A strand-borne lysine, flanked on the binding surface by an arginine and a histidine, marked the polar side of the site on the target, a peptide ABC transporter substrate-binding protein from Cyanophyceae (possibly one domain of it). Hydrophobic strand residues and a loop made up most of the remainder. All structures and binding outcomes below were computed, not measured.

Target sequence: MLQTHIEGTPAPTVSAGHSAHPEKVRHLLFGSEAALQQVIQTLHVLGYAEVNHWTKPLPTGRPGEVMRILTRHLMVE

Starting antibody Fv: VH: QVQLVESGGGLIQPGGSLRLSCAVSGFDFSLRAMTWVRQAPGKGLEWVSVIWFGGYALYADSVVGRFTISRDNSKNTLYLQMNSLRAEDTAVYYCASSDSPFGVDQHFDYWGQGTLVTVSS VL: DIQMTQSPSTLSASVGDRVTITCRASQSIYDELAWYQQKPGKAPKLLIYDASRLQSGVPSRFSGSGSGTEFTLTISSLQPDDFATYYCQQYLINSPWTFGQGTKVDIK

Predicted starting complex, target first:
Amino acid sequence: MLQTHIEGTPAPTVSAGHSAHPEKVRHLLFGSEAALQQVIQTLHVLGYAEVNHWTKPLPTGRPGEVMRILTRHLMVE
Amino acid sequence: QVQLVESGGGLIQPGGSLRLSCAVSGFDFSLRAMTWVRQAPGKGLEWVSVIWFGGYALYADSVVGRFTISRDNSKNTLYLQMNSLRAEDTAVYYCASSDSPFGVDQHFDYWGQGTLVTVSS
Amino acid sequence: DIQMTQSPSTLSASVGDRVTITCRASQSIYDELAWYQQKPGKAPKLLIYDASRLQSGVPSRFSGSGSGTEFTLTISSLQPDDFATYYCQQYLINSPWTFGQGTKVDIK
């Protein structure tokens, strides 16, 4: 993360180094039901997201292909 | 210029059936989830059903088993088959859709003008 | 299901007033909340999505705030065009999507 510093001395900046704010991130997965289950399980083991925060498999209309959606609110610096 | 135009509303007796249509233009219908929302006279908005572009559908508890949502992507048309109609189904029925594709958001940027269904004995 | 409760159900206001409408969710919906305006005989119109993002073409006197379970729609200076009924709606990805019961803003 790049930090610019031109200083100066602007307004009080004690809190300025931390600009984390929540941002919504949409995750779309396309693949077979089994492959997506494996990805989702892996992300759960890594502590990224709970399995039940994903949608159920949503057929895409292509044979053997489903989509699943996860929306997360991530703190971004 | 997205357009959603509902049709097929009318007066029907309890127990009857109607099929609503929503003709869609101005965006890629085949990549979007499509939704029905209804509003009883003098009342608030009630979500009825959604169908994703691959055909997966969800229904409100008040209509499950009686209503069937469907779509024809080759005709850019959304349908609602309403069976076993009851007085409490009396409402203006709107078709609606989000601006974002794939059904990732279910807030509705686009609405049709609505079609009135009256179920009266 | 997630219940959405708006308050007040009705309010009377004059042109130029600051108007505030609240919406409360029965469980956390993060920022997955929209606000709609509806005039008699017309379809609803989206004003705010993701709790605070202004829809294109909506006047800047409309603003939204909140997250989690409590949300607010504010009209900073009420205009004649703003007398209408306002609805909140939650759209959390895995729930039936529900609306508040509406808040009617009448001329005083």

Numbering ran sequentially along each chain. Each variant was built on the current lead, initially the starting design, and its mutations were kept only if it outperformed that lead.

## Variant 1

Heavy-chain G54->V changed a residue that grazed target P59, T60 and G61. Light-chain N94->Q lengthened one that hydrogen-bonded to the target's W54 backbone and touched T55. The pair appeared unfavorable to predicted binding. No reliable complex emerged; crowding by valine or a misplaced amide could have been responsible.

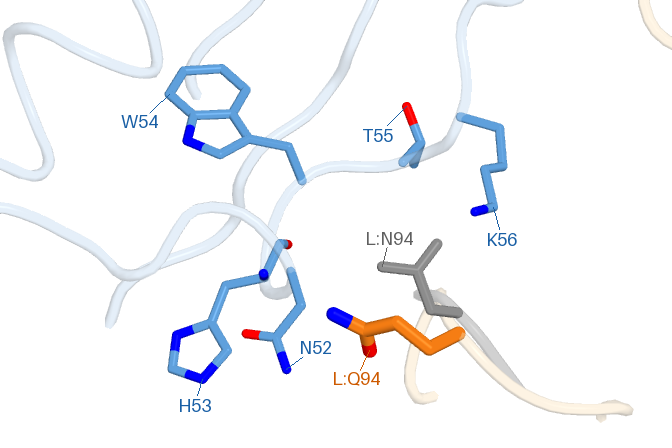
Light-chain N94->Q overlaid on the lead's pose near target W54 and T55, with the old side chain gray, the new orange and target residues blue. Dashes in these pictures mark polar contacts in a single prediction; a bond that most other predictions lack is treated as absent in the text.

## Variant 2

Light-chain Y30->A and D50->P replaced a ring lying against target H73 and an acid paired with target K24. Against the current lead, the variant lost on predicted affinity. Its placement was uncertain, but proline could not supply the salt bridge and may have distorted CDR-L2.

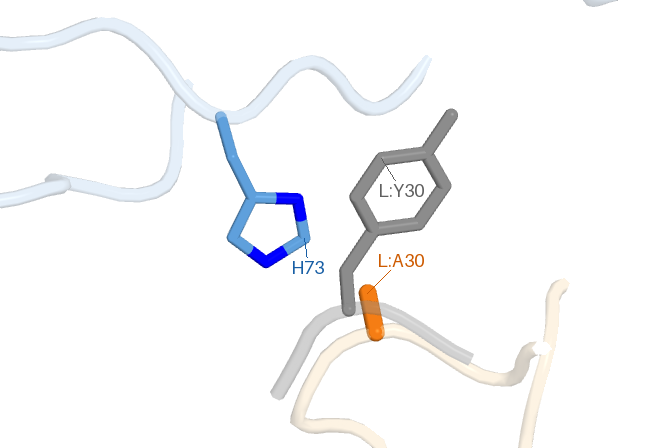
Light-chain Y30->A near target H73.

## Variant 3

Heavy-chain W52->H and Y56->R altered aromatics that both contacted target L58, with Y56 also reaching P59. Predicted affinity weakened. The binding mode was unresolved; the more polar replacements probably suited this hydrophobic loop surface poorly.

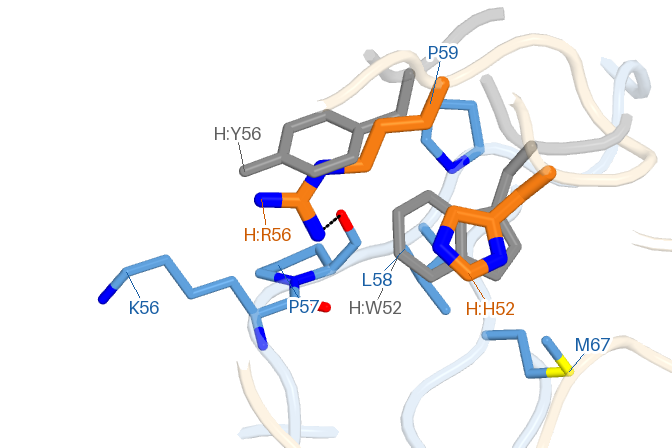
Heavy-chain W52->H and Y56->R near target L58, P59 and M67.

## Variant 4

Heavy-chain G54->F and G103->I enlarged glycines that skimmed the target's P59–G61 loop and I69, respectively. Light-chain Y30->V and N94->R changed the partners of target H73 and of W54 and T55. Modelled binding was judged worse. No dependable pose resulted, possibly because the glycine sites lacked room.

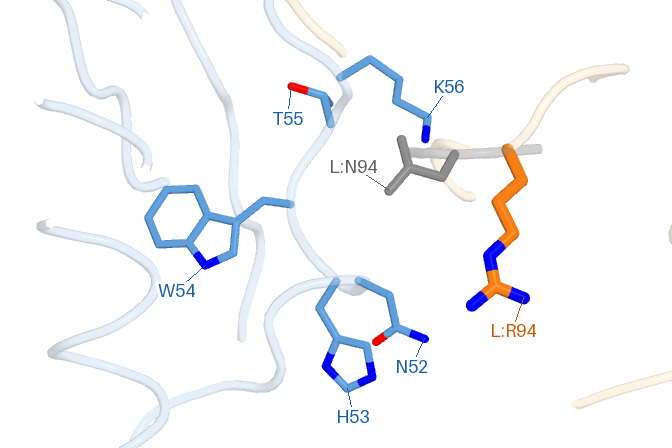
Light-chain N94->R overlaid on the lead's pose near target W54, T55 and K56.

## Variant 5

Heavy-chain F53->S, G54->T and Y56->A altered residues facing target L58–G61 and M67, while light-chain I93->L reshaped one resting on target T55 and I69. With these mutations, affinity was expected to fall. The complex was poorly defined, plausibly because CDR-H2 had shed much of its aromatic surface.

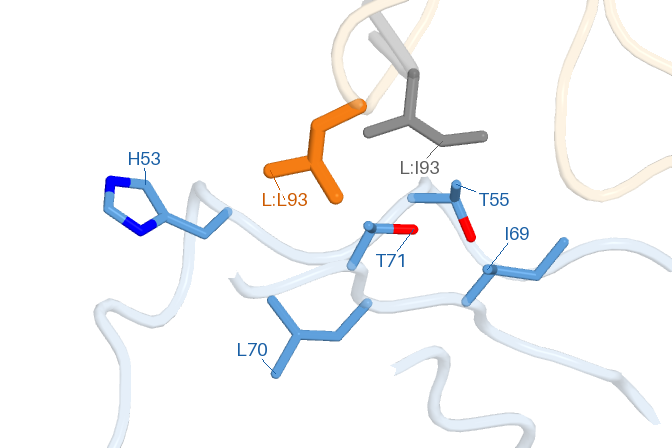
Light-chain I93->L near target T55 and I69.

## Variant 6

Heavy-chain W52->Y changed a ring contacting target L58, and heavy-chain F102->Y one covering target L28, F30 and M67. The computed effect on binding was about null, so neither was kept. Both tyrosines retained their predecessors' partners, suggesting that another aromatic could serve at each position.

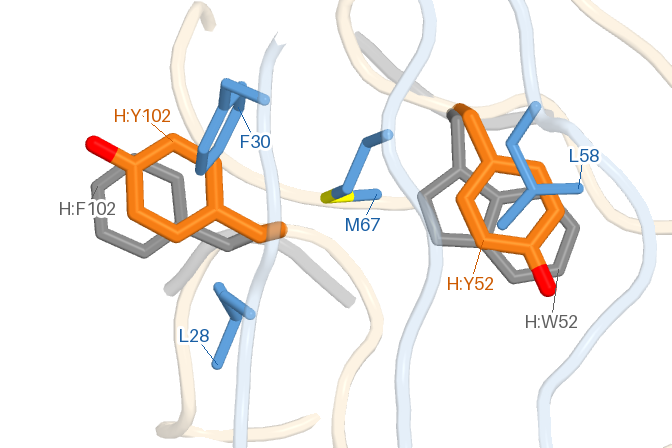
Heavy-chain F102->Y and W52->Y near target L28, F30, L58 and M67, with the old binder overlaid on the new pose.

## Variant 7

Light-chain D50->Q neutralized a partner of target K24, and light-chain I93->V shortened the residue against target T55 and I69. Together they seemed unfavorable to modelled binding. No trustworthy arrangement was found; lost charge pairing, looser packing or both may have contributed.

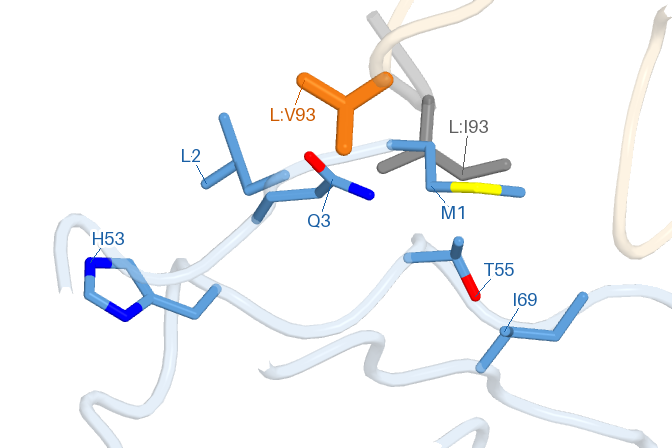
Light-chain I93->V near target H53, T55 and I69.

## Variant 8

Heavy-chain Y56->K replaced the ring on target L58 and P59. Light-chain E32->N removed an acid bridging target K24 and R26, Y91->W enlarged a residue brushing K24, and N94->T changed the partner of W54 and T55. The variant trailed the current lead in predicted affinity. It could not be placed reliably, perhaps because it was more positive against an already basic site.

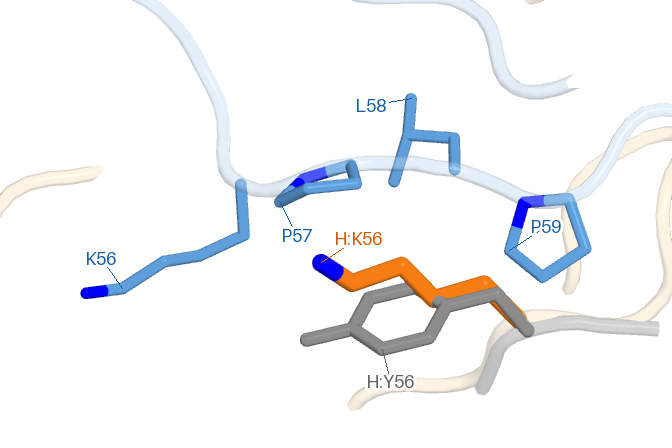
Heavy-chain Y56->K overlaid on the lead's pose near target K56, L58 and P59.

## Variant 9

Heavy-chain Y56->N and F102->D replaced rings on the target's L58–P59 loop and L28/F30/M67 patch. Light-chain D31->R and E32->K reversed charges paired with target K24 and, for E32, R26. Computed affinity weakened, and the pose was indeterminate. Charge repulsion and an acid on a hydrophobic patch were both likely liabilities.

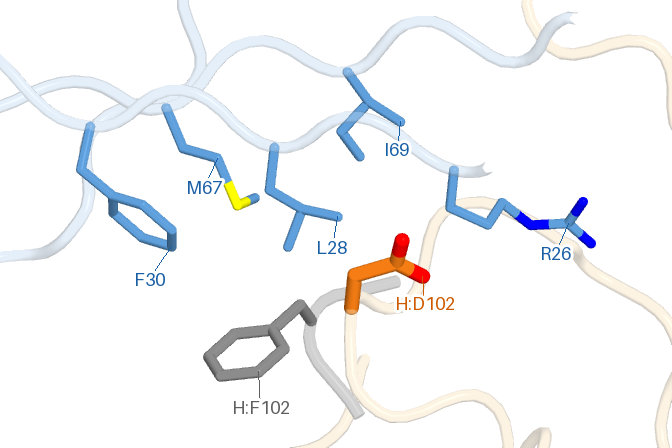
Heavy-chain F102->D overlaid on the lead's pose near target L28, F30 and M67.

## Variant 10

Heavy-chain Y56->I and G103->I altered residues beside target L58/P59 and I69. Light-chain D31->Y replaced an acid bonded to target K24 and H73, and N94->Y the partner of W54 and T55. Predicted binding was rated worse. Without a credible complex, the cause remained unclear.

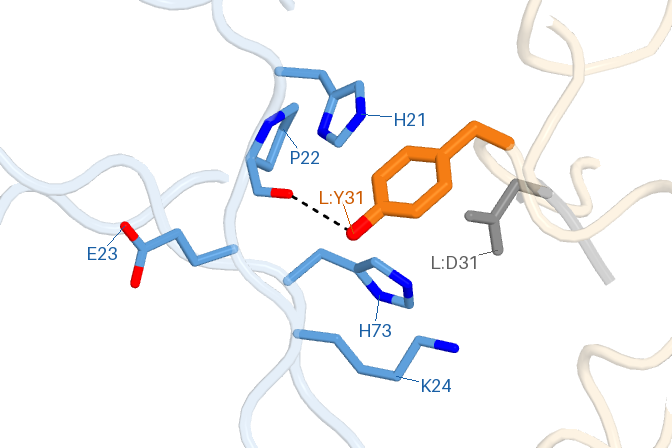
Light-chain D31->Y near target K24 and H73.

## Variant 11

Heavy-chain F102->Y, on target L28, F30 and M67, was combined with light-chain D31->I, which removed a salt bridge to target K24 and a hydrogen bond to H73. Affinity was expected to rise, and the variant became the current lead.

Heavy-chain Y102 kept the same partners, and light-chain I31 lay against H73. Light-chain E32 gave up its bridge to R26 but packed against and hydrogen-bonded to H73, while heavy-chain D105 gained a bridge to K24. Neighboring acids thus apparently took over D31's polar duties, although neither mutation was tested alone.

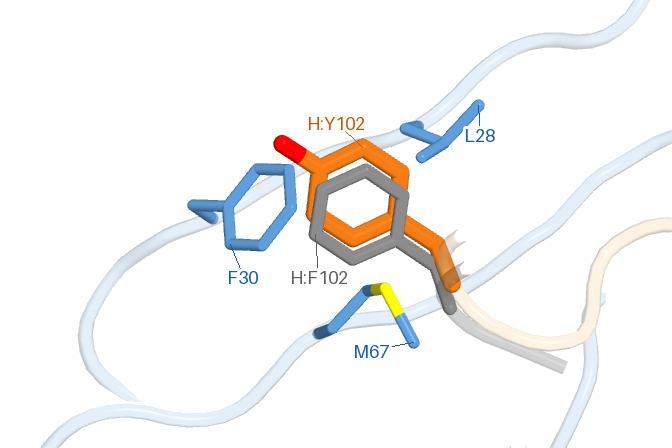
Heavy-chain F102->Y near target L28, F30 and M67.

## Variant 12

Heavy-chain S100->T altered a residue hydrogen-bonded to target R26; light-chain W97->I changed one without persistent target contact. The predicted effect was favorable, and both were carried forward. Heavy-chain T100 only grazed R26, light-chain I97 stayed clear of the target, and light-chain N94 gained packing on target T55. These contacts did not readily explain the improvement.

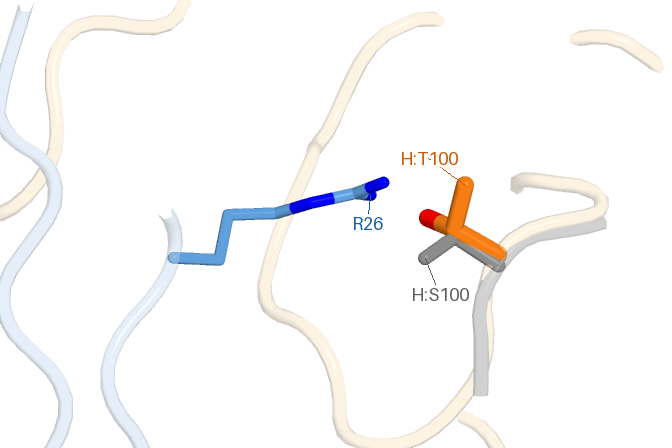
Heavy-chain S100->T near target R26.

## Variant 13

Heavy-chain F53->W, Y56->Q, T100->Q and Y102->M changed, in order, the residues at target T60/M67, L58, R26 and L28/F30/M67. The set appeared strongly unfavorable to predicted binding. No convincing pose remained, possibly because two rings were lost and another enlarged.

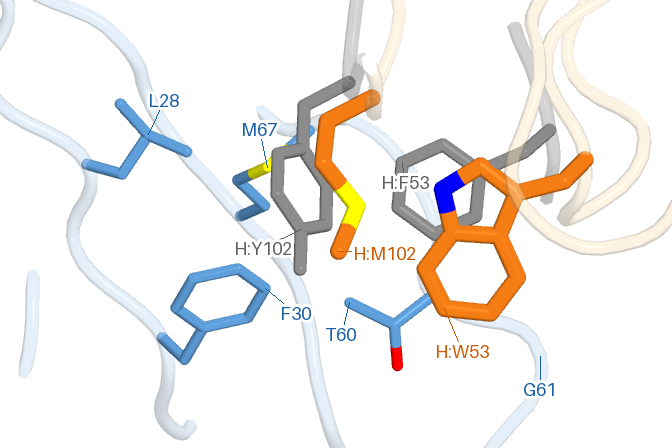
Heavy-chain Y102->M and F53->W near target L28, F30, T60 and M67.

## Variant 14

Heavy-chain V104->A trimmed a residue touching target R26, L28 and I69, and light-chain Y30->N replaced the ring on target H73. Heavy-chain R32->H and light-chain L92->D involved positions without lasting target contact. The variant won on predicted affinity and became the current lead.

Light-chain N30 still met H73, but heavy-chain A104 only brushed the target, and light-chain N94 lost its contacts with target N52, W54 and T55. Heavy-chain H32 and light-chain D92 remained unengaged. The contacts offered no explanation, though a more negative binder may have complemented the basic site.

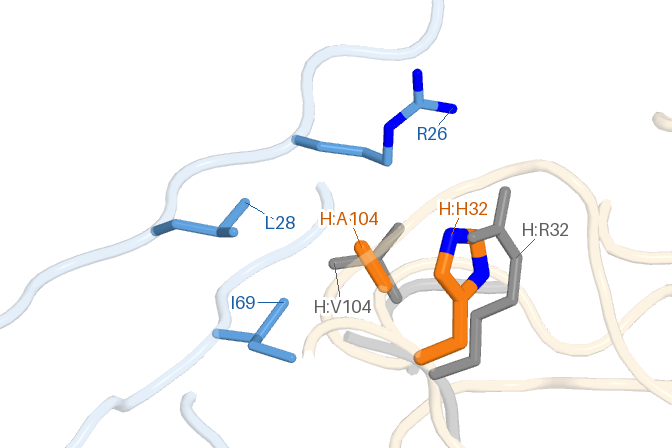
Heavy-chain V104->A and R32->H, shown with target R26, L28 and I69.

## Variant 15

Heavy-chain Y56->F removed the hydroxyl from the ring on target L58 and P59, and heavy-chain T100->N changed a residue then resting on target R26. Predicted affinity weakened sharply. Heavy-chain F56 kept both partners, N100 hardly reached R26, and A104 settled against R26 and I69, while light-chain E32 lost its packing on target H73. Such modest shifts did not account for so large a decline.

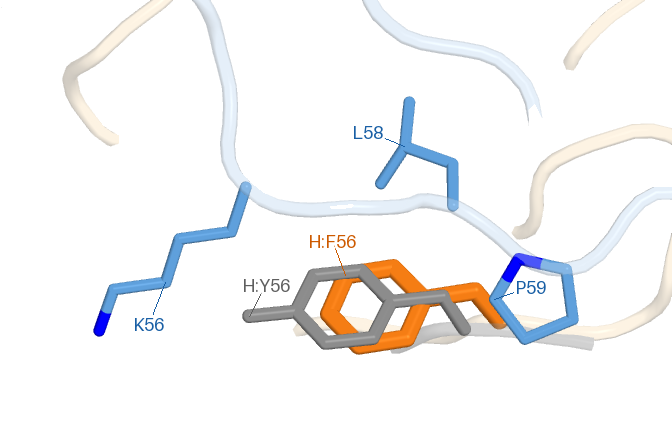
Heavy-chain Y56->F near target K56, L58 and P59.

## Variant 16

Heavy-chain L58->E and light-chain S52->L changed residues that had no stable contact with the target. Modelled binding was judged better, and both were retained.

Heavy-chain E58 formed a salt bridge with target K56, which heavy-chain Y56 now also packed against and hydrogen-bonded to. Light-chain L52 reached target H21, and heavy-chain W52 added target M67. Extending the interface at its edges probably helped, although the mutations' shares could not be separated.

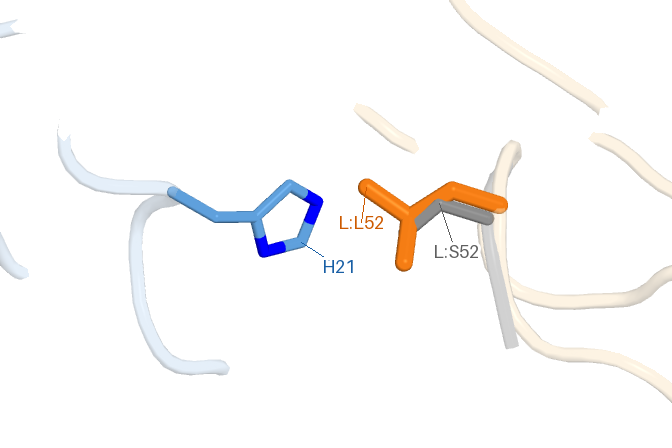
Light-chain S52->L near target H21.

## Variant 17

Heavy-chain W52->Y shrank the ring spanning target L58, M67 and I69, and heavy-chain G103->T added a side chain just beside I69. Affinity was expected to fall steeply, and no secure pose was obtained. The tolerance of W52->Y in variant 6 cast suspicion on G103->T, but the tryptophan had since acquired more partners and may have become harder to replace.

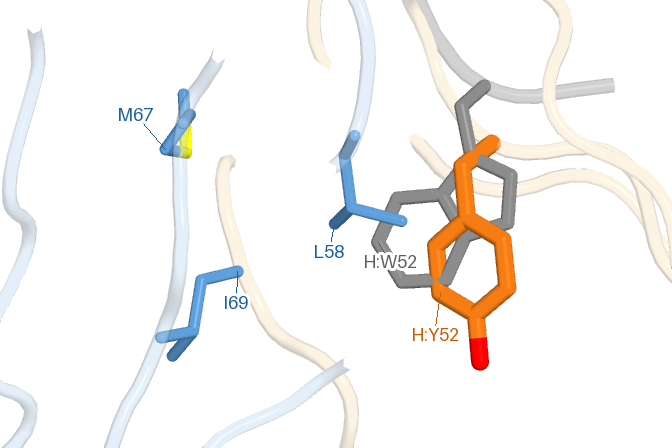
Heavy-chain W52->Y near target L58, M67 and I69.

## Final design and target preferences

Variant 16 was the best overall, with far better predicted binding than the start and a moderately confident interface. It carried heavy-chain R32->H, L58->E, S100->T, F102->Y and V104->A, and light-chain Y30->N, D31->I, S52->L, L92->D and W97->I.

Final sequence: VH: QVQLVESGGGLIQPGGSLRLSCAVSGFDFSLHAMTWVRQAPGKGLEWVSVIWFGGYAEYADSVVGRFTISRDNSKNTLYLQMNSLRAEDTAVYYCASSDTPYGADQHFDYWGQGTLVTVSS VL: DIQMTQSPSTLSASVGDRVTITCRASQSINIELAWYQQKPGKAPKLLIYDALRLQSGVPSRFSGSGSGTEFTLTISSLQPDDFATYYCQQYDINSPITFGQGTKVDIK

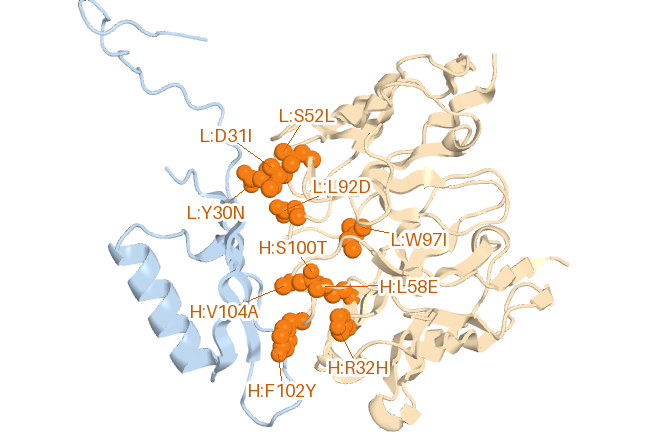
The final complex, with the target pale blue, the binder pale orange and side chains differing from the start as orange spheres.

The predictions favored aromatics on the target's hydrophobic surface: heavy-chain W52, F53 and Y56 over L58–T60, M67 and I69, and tyrosine or phenylalanine at heavy-chain 102 over L28, F30 and M67. They also favored acids facing its basic residues: light-chain E32 and D50 at K24, heavy-chain D105 at K24 and R26, and heavy-chain E58 at K56. Aliphatic light-chain I31, L52 and I93 suited target H73, H21 and T55/I69, respectively, while light-chain N94 ended up hydrogen-bonded to the target's H53 backbone.

The predictions argued against added positive charge, loss of those aromatic rings, and enlargement of heavy-chain G54 or G103. Every variant that changed heavy-chain Y56 or light-chain D50, I93 or N94 also fared worse. Because mutations were always combined, these preferences remained inferences about the individual positions.